# A minibinder against 1,4-dihydroxy-2-naphthoyl-CoA hydrolase

The binder covers an exposed β-strand edge and the neighbouring helical surface of 1,4-dihydroxy-2-naphthoyl-CoA hydrolase from Chlamydiota. Its first strand pairs with that edge, its first helix leans on a target phenylalanine, and its second lies across a hydrophobic stretch of sheet. Every structure and binding outcome here is computed rather than measured.

Target sequence: MVFFIARNKVRMHDTDMAGLLYFARQFRFAHDALEDFVTSEGYNFDQVFHHEKFVFVIVHCEADYYAHLKVGDELKVLLACEHIGETSFTIVYRIYNQDENLVGTVKTVHVTLDTATRKKMTIPDKLRASLNKYREDSSS

Starting binder, 67 residues: MERLFRIVLRADADGISAEVDSDDPDIIRAVMEAVREVRESGEVNSERADDLGYVLYQMLLYLRFQQ

Computed backbone of the complex, before any changes:
């Protein structure tokens, strides 16, 4: 199995006054990993949302949190694609701290939308190929 | 492995909804109030630039595309 690996760090602005991670930041770490993935596959993230013929958006999101995080913690986010449908795809994120402990997971379902027609559209071939590289259950 | 809390957000034919499994009432309230505000106003407040707001904004965009 091949994972896309993104790295991040808990910074002061990610935490409350007690120095603990604000709970919604786990979504941010997942999004940062997705952005890194898309960029690594040749898309400009700004161009996808402003200049490409399609966008993709979240319609379902799950987040599980297993450990507290604090300023200075270093994160490794493993991204894999759990499911690829006709117009949707599911990403799973496993987030590990510097000690290789799993601190949280995120799962998102995205739908591809045509910006001109505003309807669901088939996942573009380039994006589908990129997603297939990181299928959680790769058999190709 | 012992989970601290879980958040589920979804957009479907009934709109945006959330499920929160947490012993912390502040987390439950923060999530449910954010969802309620979006459902009632049809918008995400721009000052809600946190990651919860970002997720909800994408869900709103999806629902608007579904007409």
């Amino acid at each position: 199995m091949v994972f896309f690996i993104a790295r991040n760090k808990v910074r002061m602005h990610d935490t409350d006054m007690a120095g603990l991670l604000y709970f919604a930041r786990q979504f941010r770490f997942a999004h940062d990993a997705l952005e890194d993935f898309v960029t690594s596959e040749g898309y400009n993230f700004d161009q996808v949302f402003h200049h490409e013929k399609f966008v993709f958006v979240i319609v379902h999101c799950e987040a599980d949190y297993y450990a507290h995080l604090k300023v200075g913690d270093e994160l490794k986010v493993l991204l894999a694609c759990e499911h690829i449908g006709e117009t949707s795809f599911t990403i799973v994120y496993r987030i590990y701290n510097q000690d290789e402990n799993l601190v949280g997971t995120v799962k998102t379902v995205h739908v591809t939308l045509d910006t001109a027609t505003r309807k669901k559209m088939t996942i573009p071939d380039k994006l589908r190929a990129s997603l297939n590289k990181y299928r959680e259950d790769s058999s190709s | 492995m012992e989970r601290l809390f879980r958040i589920v957000l979804r957009a479907d034919a009934d709109g945006i909804s959330a499920e929160v499994d947490s012993d912390d009432p502040d987390i439950i309230r923060a999530v449910m109030e954010a969802v309620r505000e979006v459902r009632e106003s049809g918008e995400v407040n721009s000052e809600r630039a946190d990651d919860l707001g970002y997720v909800l904004y994408q869900m709103l965009l999806y629902l608007r595309f579904q007409q």

Each mutant is made from the best design so far and compared with it. Mutations are always in the binder and carry forward only where stated.

## The helices and the charged contacts

Note on A30S with L63P: predicted binding goes down. In the first helix, serine touches target F23 as alanine did. Position 63 has no steady target contact either way, but proline lacks the backbone NH that a helix needs. It may distort the second helix, which would fit binder Q58 losing its hydrogen bond to the backbone of target I58.

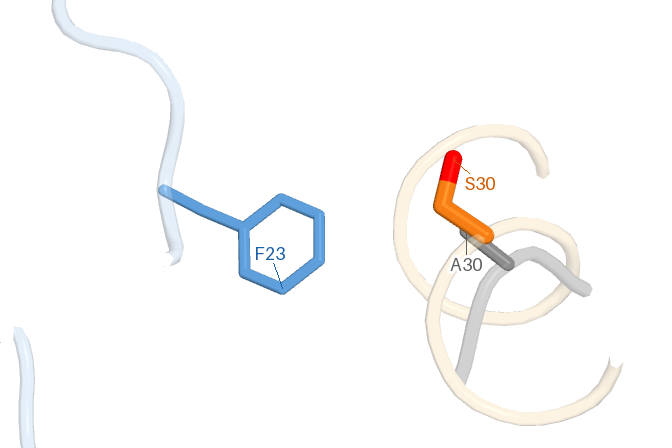
A30S beside target F23, with the old side chain gray, the new one orange and target residues blue, as in all the close-ups. Dashes in these pictures mark polar contacts in a single prediction; only those that persist from model to model count as bonds in the text.

The R3L, D51K mutant is predicted to bind less avidly than the best design so far. Leucine stays against target D64 and Y66 but cannot keep arginine's salt bridge to D64. The loop mutation reverses a charge that paired with target R25 and R28, and the lysine only grazes target D16, L20 and A24. Either loss of charge pairing could contribute.

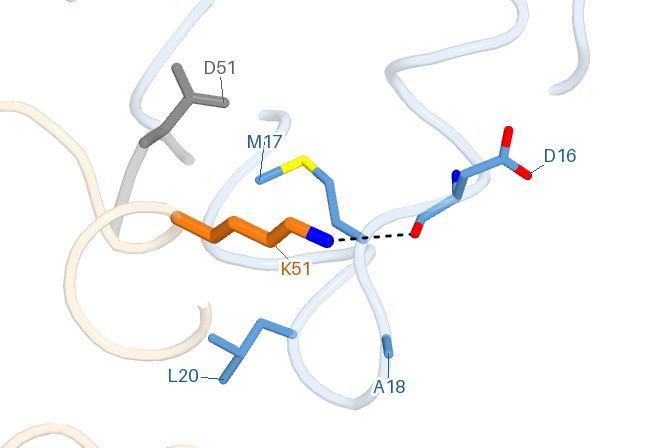
D51K near target D16, M17, A18 and L20, with the old binder laid onto the new pose.

Next to the best design so far, the R6N, F65E mutant is predicted to bind about equally well. Asparagine trades salt bridges with target E62 and D64 for hydrogen bonds to D64 and the A63 backbone. Glutamate gives up phenylalanine's contact with target L113 but forms a salt bridge with target R118. The new polar contacts may offset the losses.

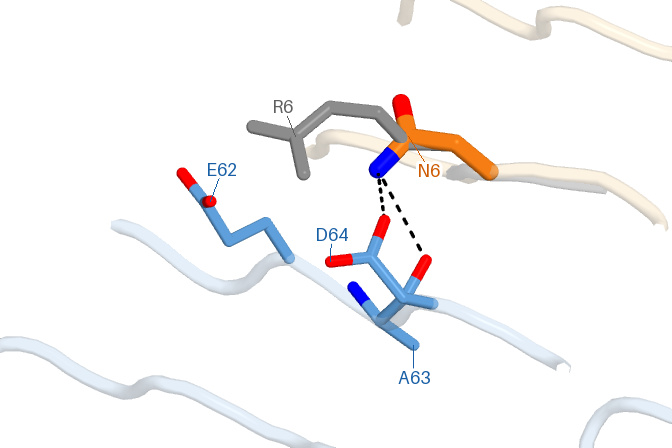
R6N with target E62, A63 and D64.

R3E with R6A weakens modelled binding. Glutamate puts a negative charge beside target D64, while alanine is too short and nonpolar to replace the bridges to target E62 and D64. This acidic patch probably needs complementary partners, and both arginines are gone.

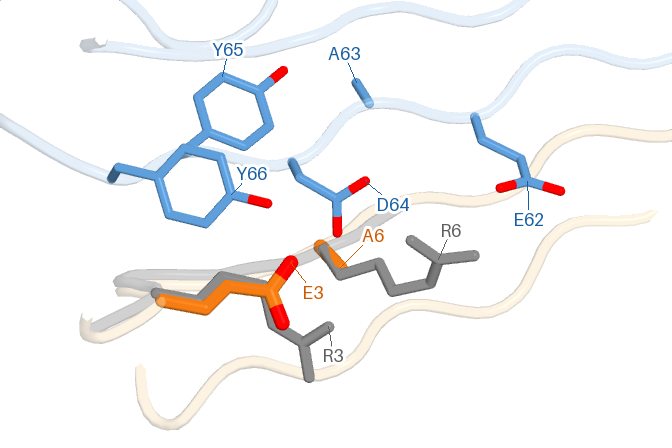
R3E and R6A along target residues E62 to Y66.

## The paired strand and its flanks

With L4W and L9Y, the binder is predicted to bind far less tightly. Both positions keep their backbone hydrogen bonds, to target Y65 and C61 respectively. Tryptophan covers target Y65 to H68 as leucine did, and tyrosine adds contact with target F27. However, binder Q58 loses its bond to target I58, and binder Y62 leaves target K120. The larger rings may unsettle the second helix.

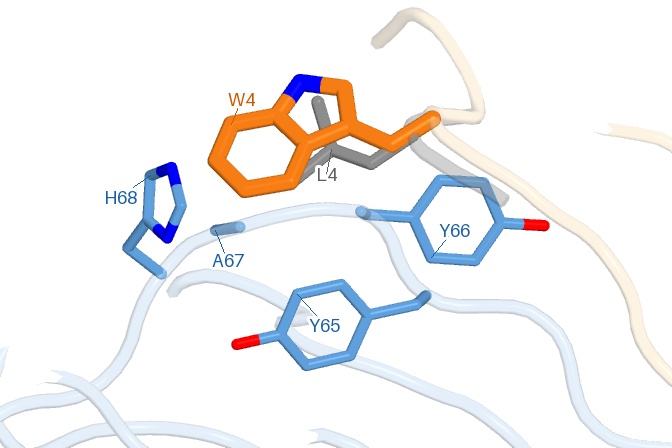
L4W against target Y65, Y66, A67 and H68.

If I27V and F65N are introduced, the computed verdict is essentially no change. Valine still reaches target F23. Asparagine loses target L113 but stays against R118, and its backbone bonds to target K119. A polar residue again seems acceptable near the binder's end.

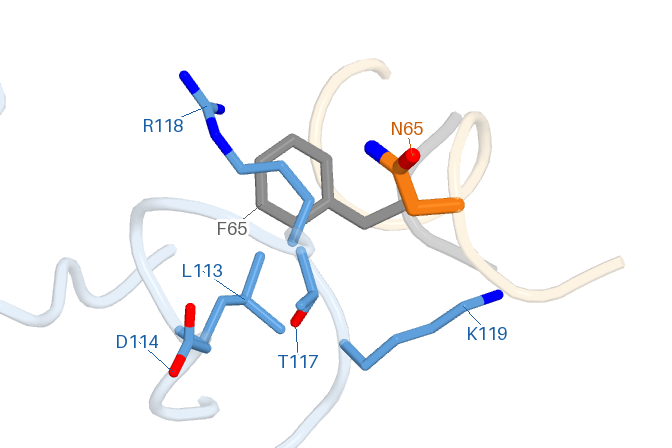
F65N among target L113, D114, T117, R118 and K119.

Note on F5H with A30F: predicted binding goes up. Histidine keeps the backbone pairing and side-chain contact with target Y65 but no longer reaches target F23. Position 30 now offers F23 an aromatic ring in place of a methyl group. Fuller burial of F23 is a plausible explanation, though neither mutation is tested alone. Both carry forward.

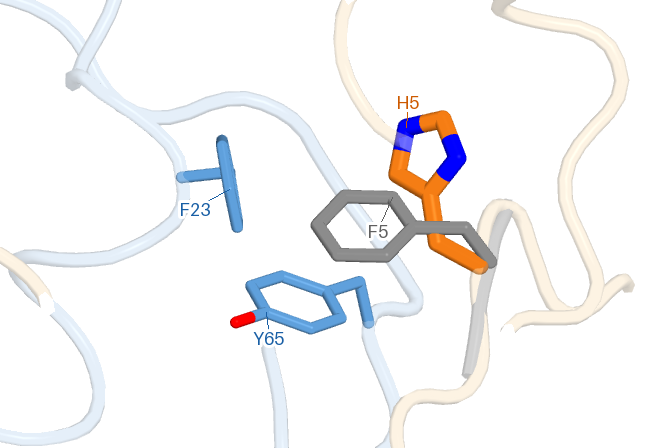
F5H beside target F23 and Y65.

The M1H, Y62F mutant is expected to bind about as well as the best design so far. Histidine keeps target Y66 but loses L102. Phenylalanine stays on target V57, V59 and K120 while losing V111 and L113. Those outer contacts, and the tyrosine hydroxyl, seem dispensable here.

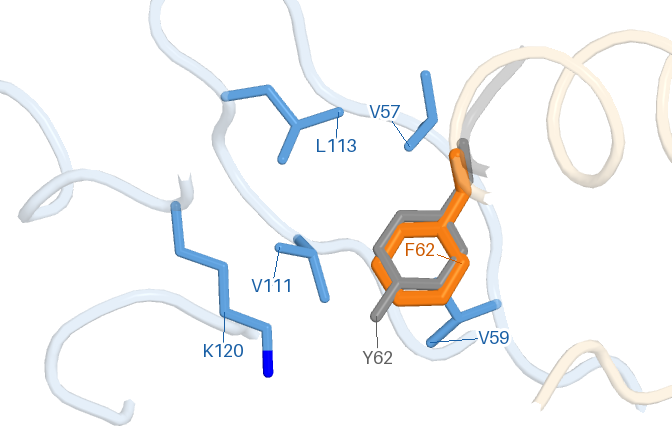
Y62F over target V57, V59, V111, L113 and K120.

Next to the best design so far, the R10S, D51G mutant is predicted to bind better. Arginine only brushed target V59 and H60, whereas the short serine hydrogen-bonds to H60. Glycine gives up a salt bridge with target R25 and makes only glancing contact with target A24, F27 and R28. The new bond or a more flexible loop may outweigh that loss. Both mutations carry forward.

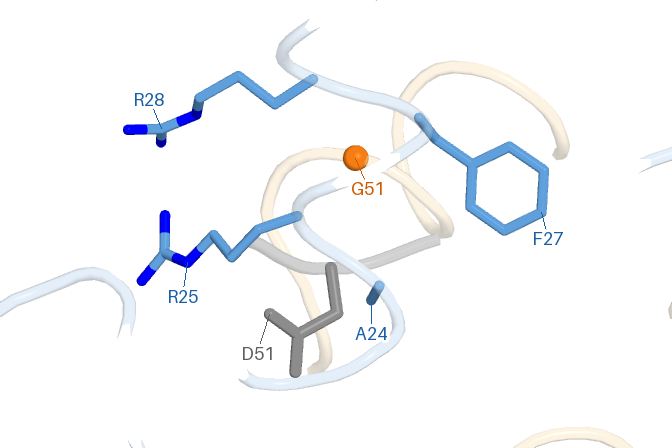
D51G near target A24, R25, F27 and R28.

H5F with Y57R strengthens modelled binding. The restored phenylalanine touches target F23 again as well as Y65, now with binder F30 also present. Position 57 has no steady target contact before or after, so any effect it has is probably indirect. The binder's loop also gains contacts: its E47 backbone bonds to target R25, its R48 meets target Y22, and nearby L52 meets target A24. Binder Q58 loses its bond to target I58. Both mutations carry forward.

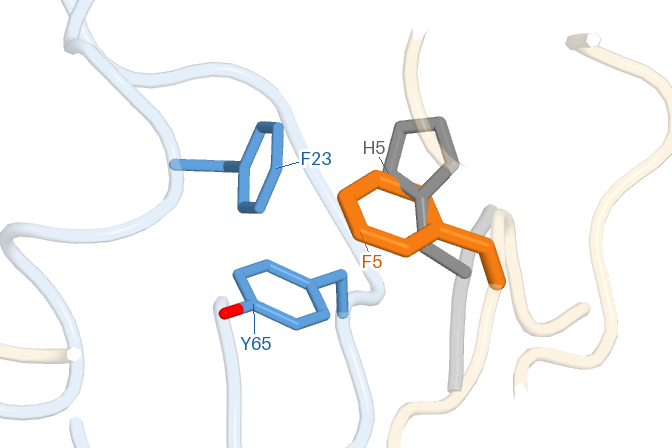
H5F with target F23 and Y65.

With L4F and F5Y, the binder is expected to bind less tightly. Phenylalanine at position 4 keeps leucine's contacts with target Y65 to H68. Tyrosine at position 5 holds target Y65 but loses F23, perhaps because its hydroxyl suits this nonpolar spot poorly.

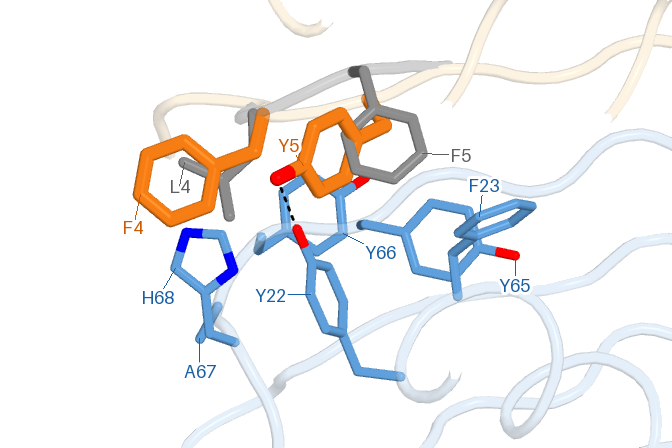
L4F and F5Y among target Y22, F23 and Y65 to H68.

## The second helix and the loop before it

If D50E and Q58Y are introduced, the computed verdict is impairment. Glutamate keeps the salt bridges to target R25 and R28 but fits less closely against R25. Tyrosine retains target V57 and I58, adds F49 and hydrogen-bonds to H31. Meanwhile, binder L52, M59 and Y62 lose target A24, V59 and K120 respectively. The ring may win its contacts by displacing the rest of the helix.

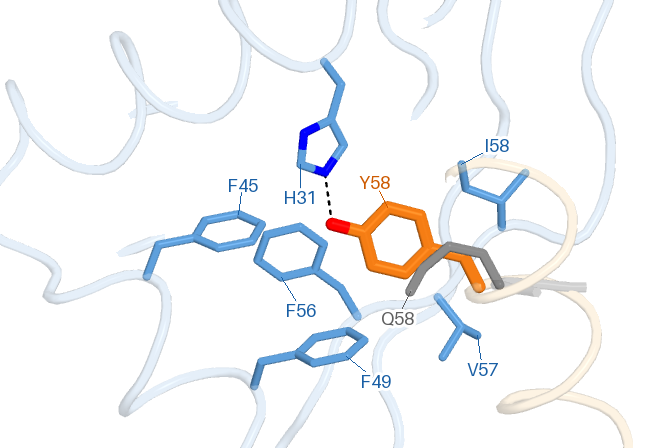
Q58Y among target H31, F45, F49, F56, V57 and I58.

Note on M1Y with F65L: predicted binding goes down sharply. Tyrosine only skims target Y66 and loses L102. Leucine keeps target L113 but meets R118 through a backbone hydrogen bond instead of side-chain packing. Binder E47, R48 and D50 also lose contacts with target Y22 and R25. Both mutated positions tolerated other substitutions, and the local changes do not explain so large a drop.

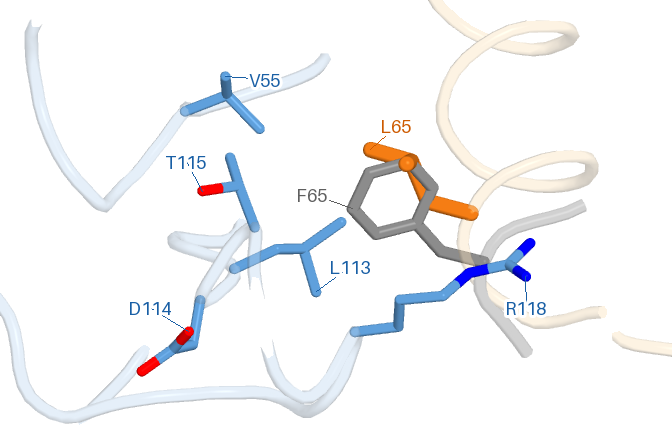
F65L near target V55, L113, D114, T115 and R118.

The L52R, Y62F mutant is expected to bind far less avidly than the best design so far. Leucine sat against target A24 and F27, which arginine hardly reaches, and the same loop contacts with target Y22 and R25 disappear. Phenylalanine keeps target V57, V59 and K120 and adds L113. Since Y62F was tolerated in an earlier pair, suspicion falls on placing a charge at a hydrophobic site near target arginines.

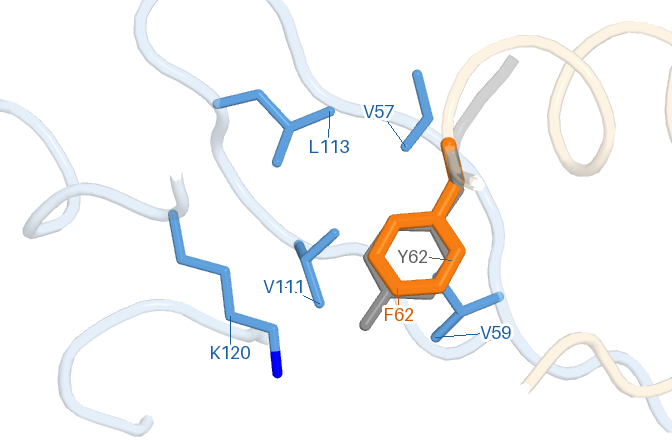
Y62F against target V57, V59, V111, L113 and K120.

## Around the target's F23 and F27

Next to the best design so far, the L9F, Q58G mutant is predicted to bind worse. Phenylalanine keeps the backbone pairing with target C61 and adds contact with target F27, C61 and H60. Glycine all but loses target V57 and I58 and is a poor helix former. Binder D50 also loses its bridge to target R28. Either crowding at position 9 or a loosened helix could be responsible.

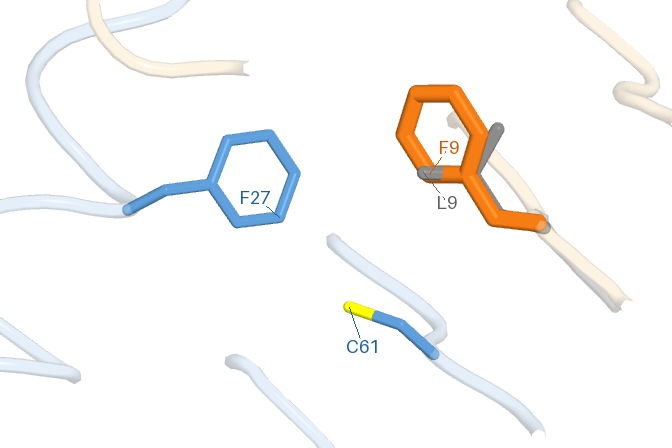
L9F beside target F27 and C61.

I7W with M59L weakens modelled binding. Tryptophan keeps the backbone bond to target A63, but its side chain meets target C61 and A63 instead of F23 and Y65. Leucine holds target I58 and V59 but loses H60, and loop contacts with target Y22 and R25 go too. The original side chains probably fit these spaces better.

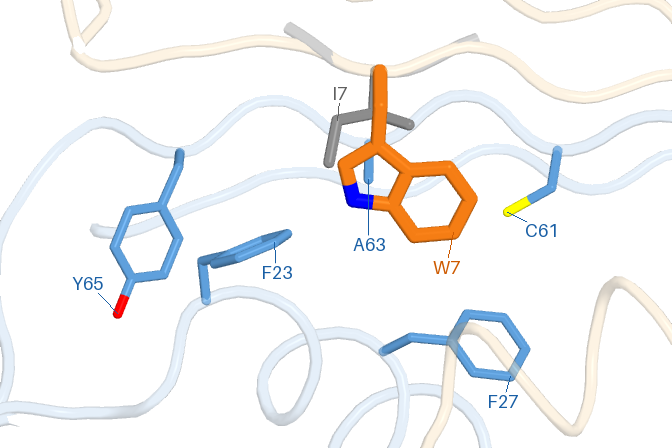
I7W among target F23, F27, C61, A63 and Y65.

With I27Y and A49M, the binder is predicted to bind less tightly. Tyrosine keeps target F23 and adds L20, while methionine, like alanine, only brushes target A24. Binder I7 loses target Y65, and binder E47 and R48 lose target R25 and Y22. Valine was tolerated at position 27, so the larger ring may crowd the site.

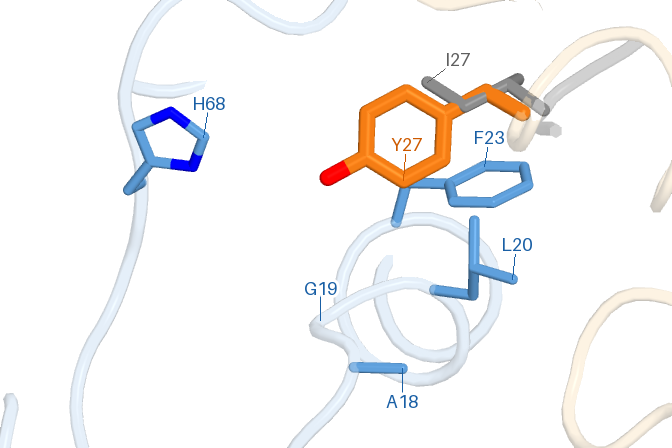
I27Y near target A18, G19, L20, F23 and H68.

## The complete interface

The best design overall carries R10S, A30F, D51G and Y57R, with position 5 back at phenylalanine. It is predicted to bind far better than the starting binder, and its interface is modelled with confidence.

Final sequence: MERLFRIVLSADADGISAEVDSDDPDIIRFVMEAVREVRESGEVNSERADGLGYVLRQMLLYLRFQQ

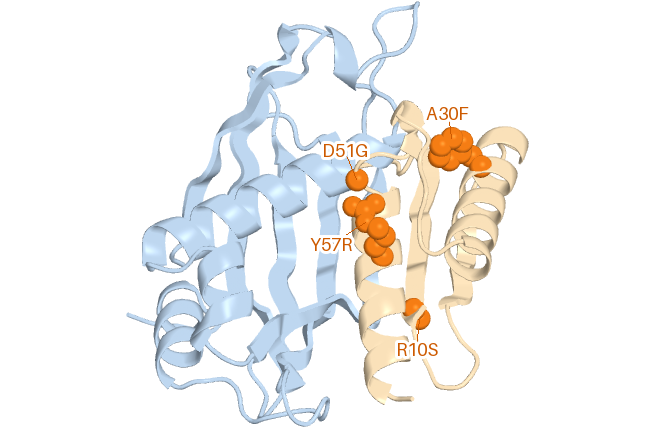
The final complex, with the target pale blue, the binder pale orange and side chains that differ from the start as orange spheres.

## What this target wants

Because mutations come in pairs, preferences at single positions are inferences. The predictions favor a binder strand paired with the target's edge from V59 to Y65, keeping aliphatic L4, I7 and L9. On the binder, R3 and an arginine or polar residue at position 6 suit the target's acidic E62 and D64, while S10 suits target H60.

Around target F23, they favor phenylalanines at binder positions 5 and 30, with modest aliphatic residues at 27 and 31. The binder's loop does best with acidic E47 and D50 facing the target's R25 and R28 patch, followed by G51 and hydrophobic L52. In its second helix, V55, Q58, M59 and an aromatic at 62 cover target V57 to H60, R57 makes no steady contact, and position 65 can be polar.

The predictions disfavor negative charge at binder position 3, positive charge at 51 or 52, proline or glycine within the second helix, and large rings at 4, 7, 9, 27 or 58. Such rings often add local contacts while others are lost elsewhere in the interface.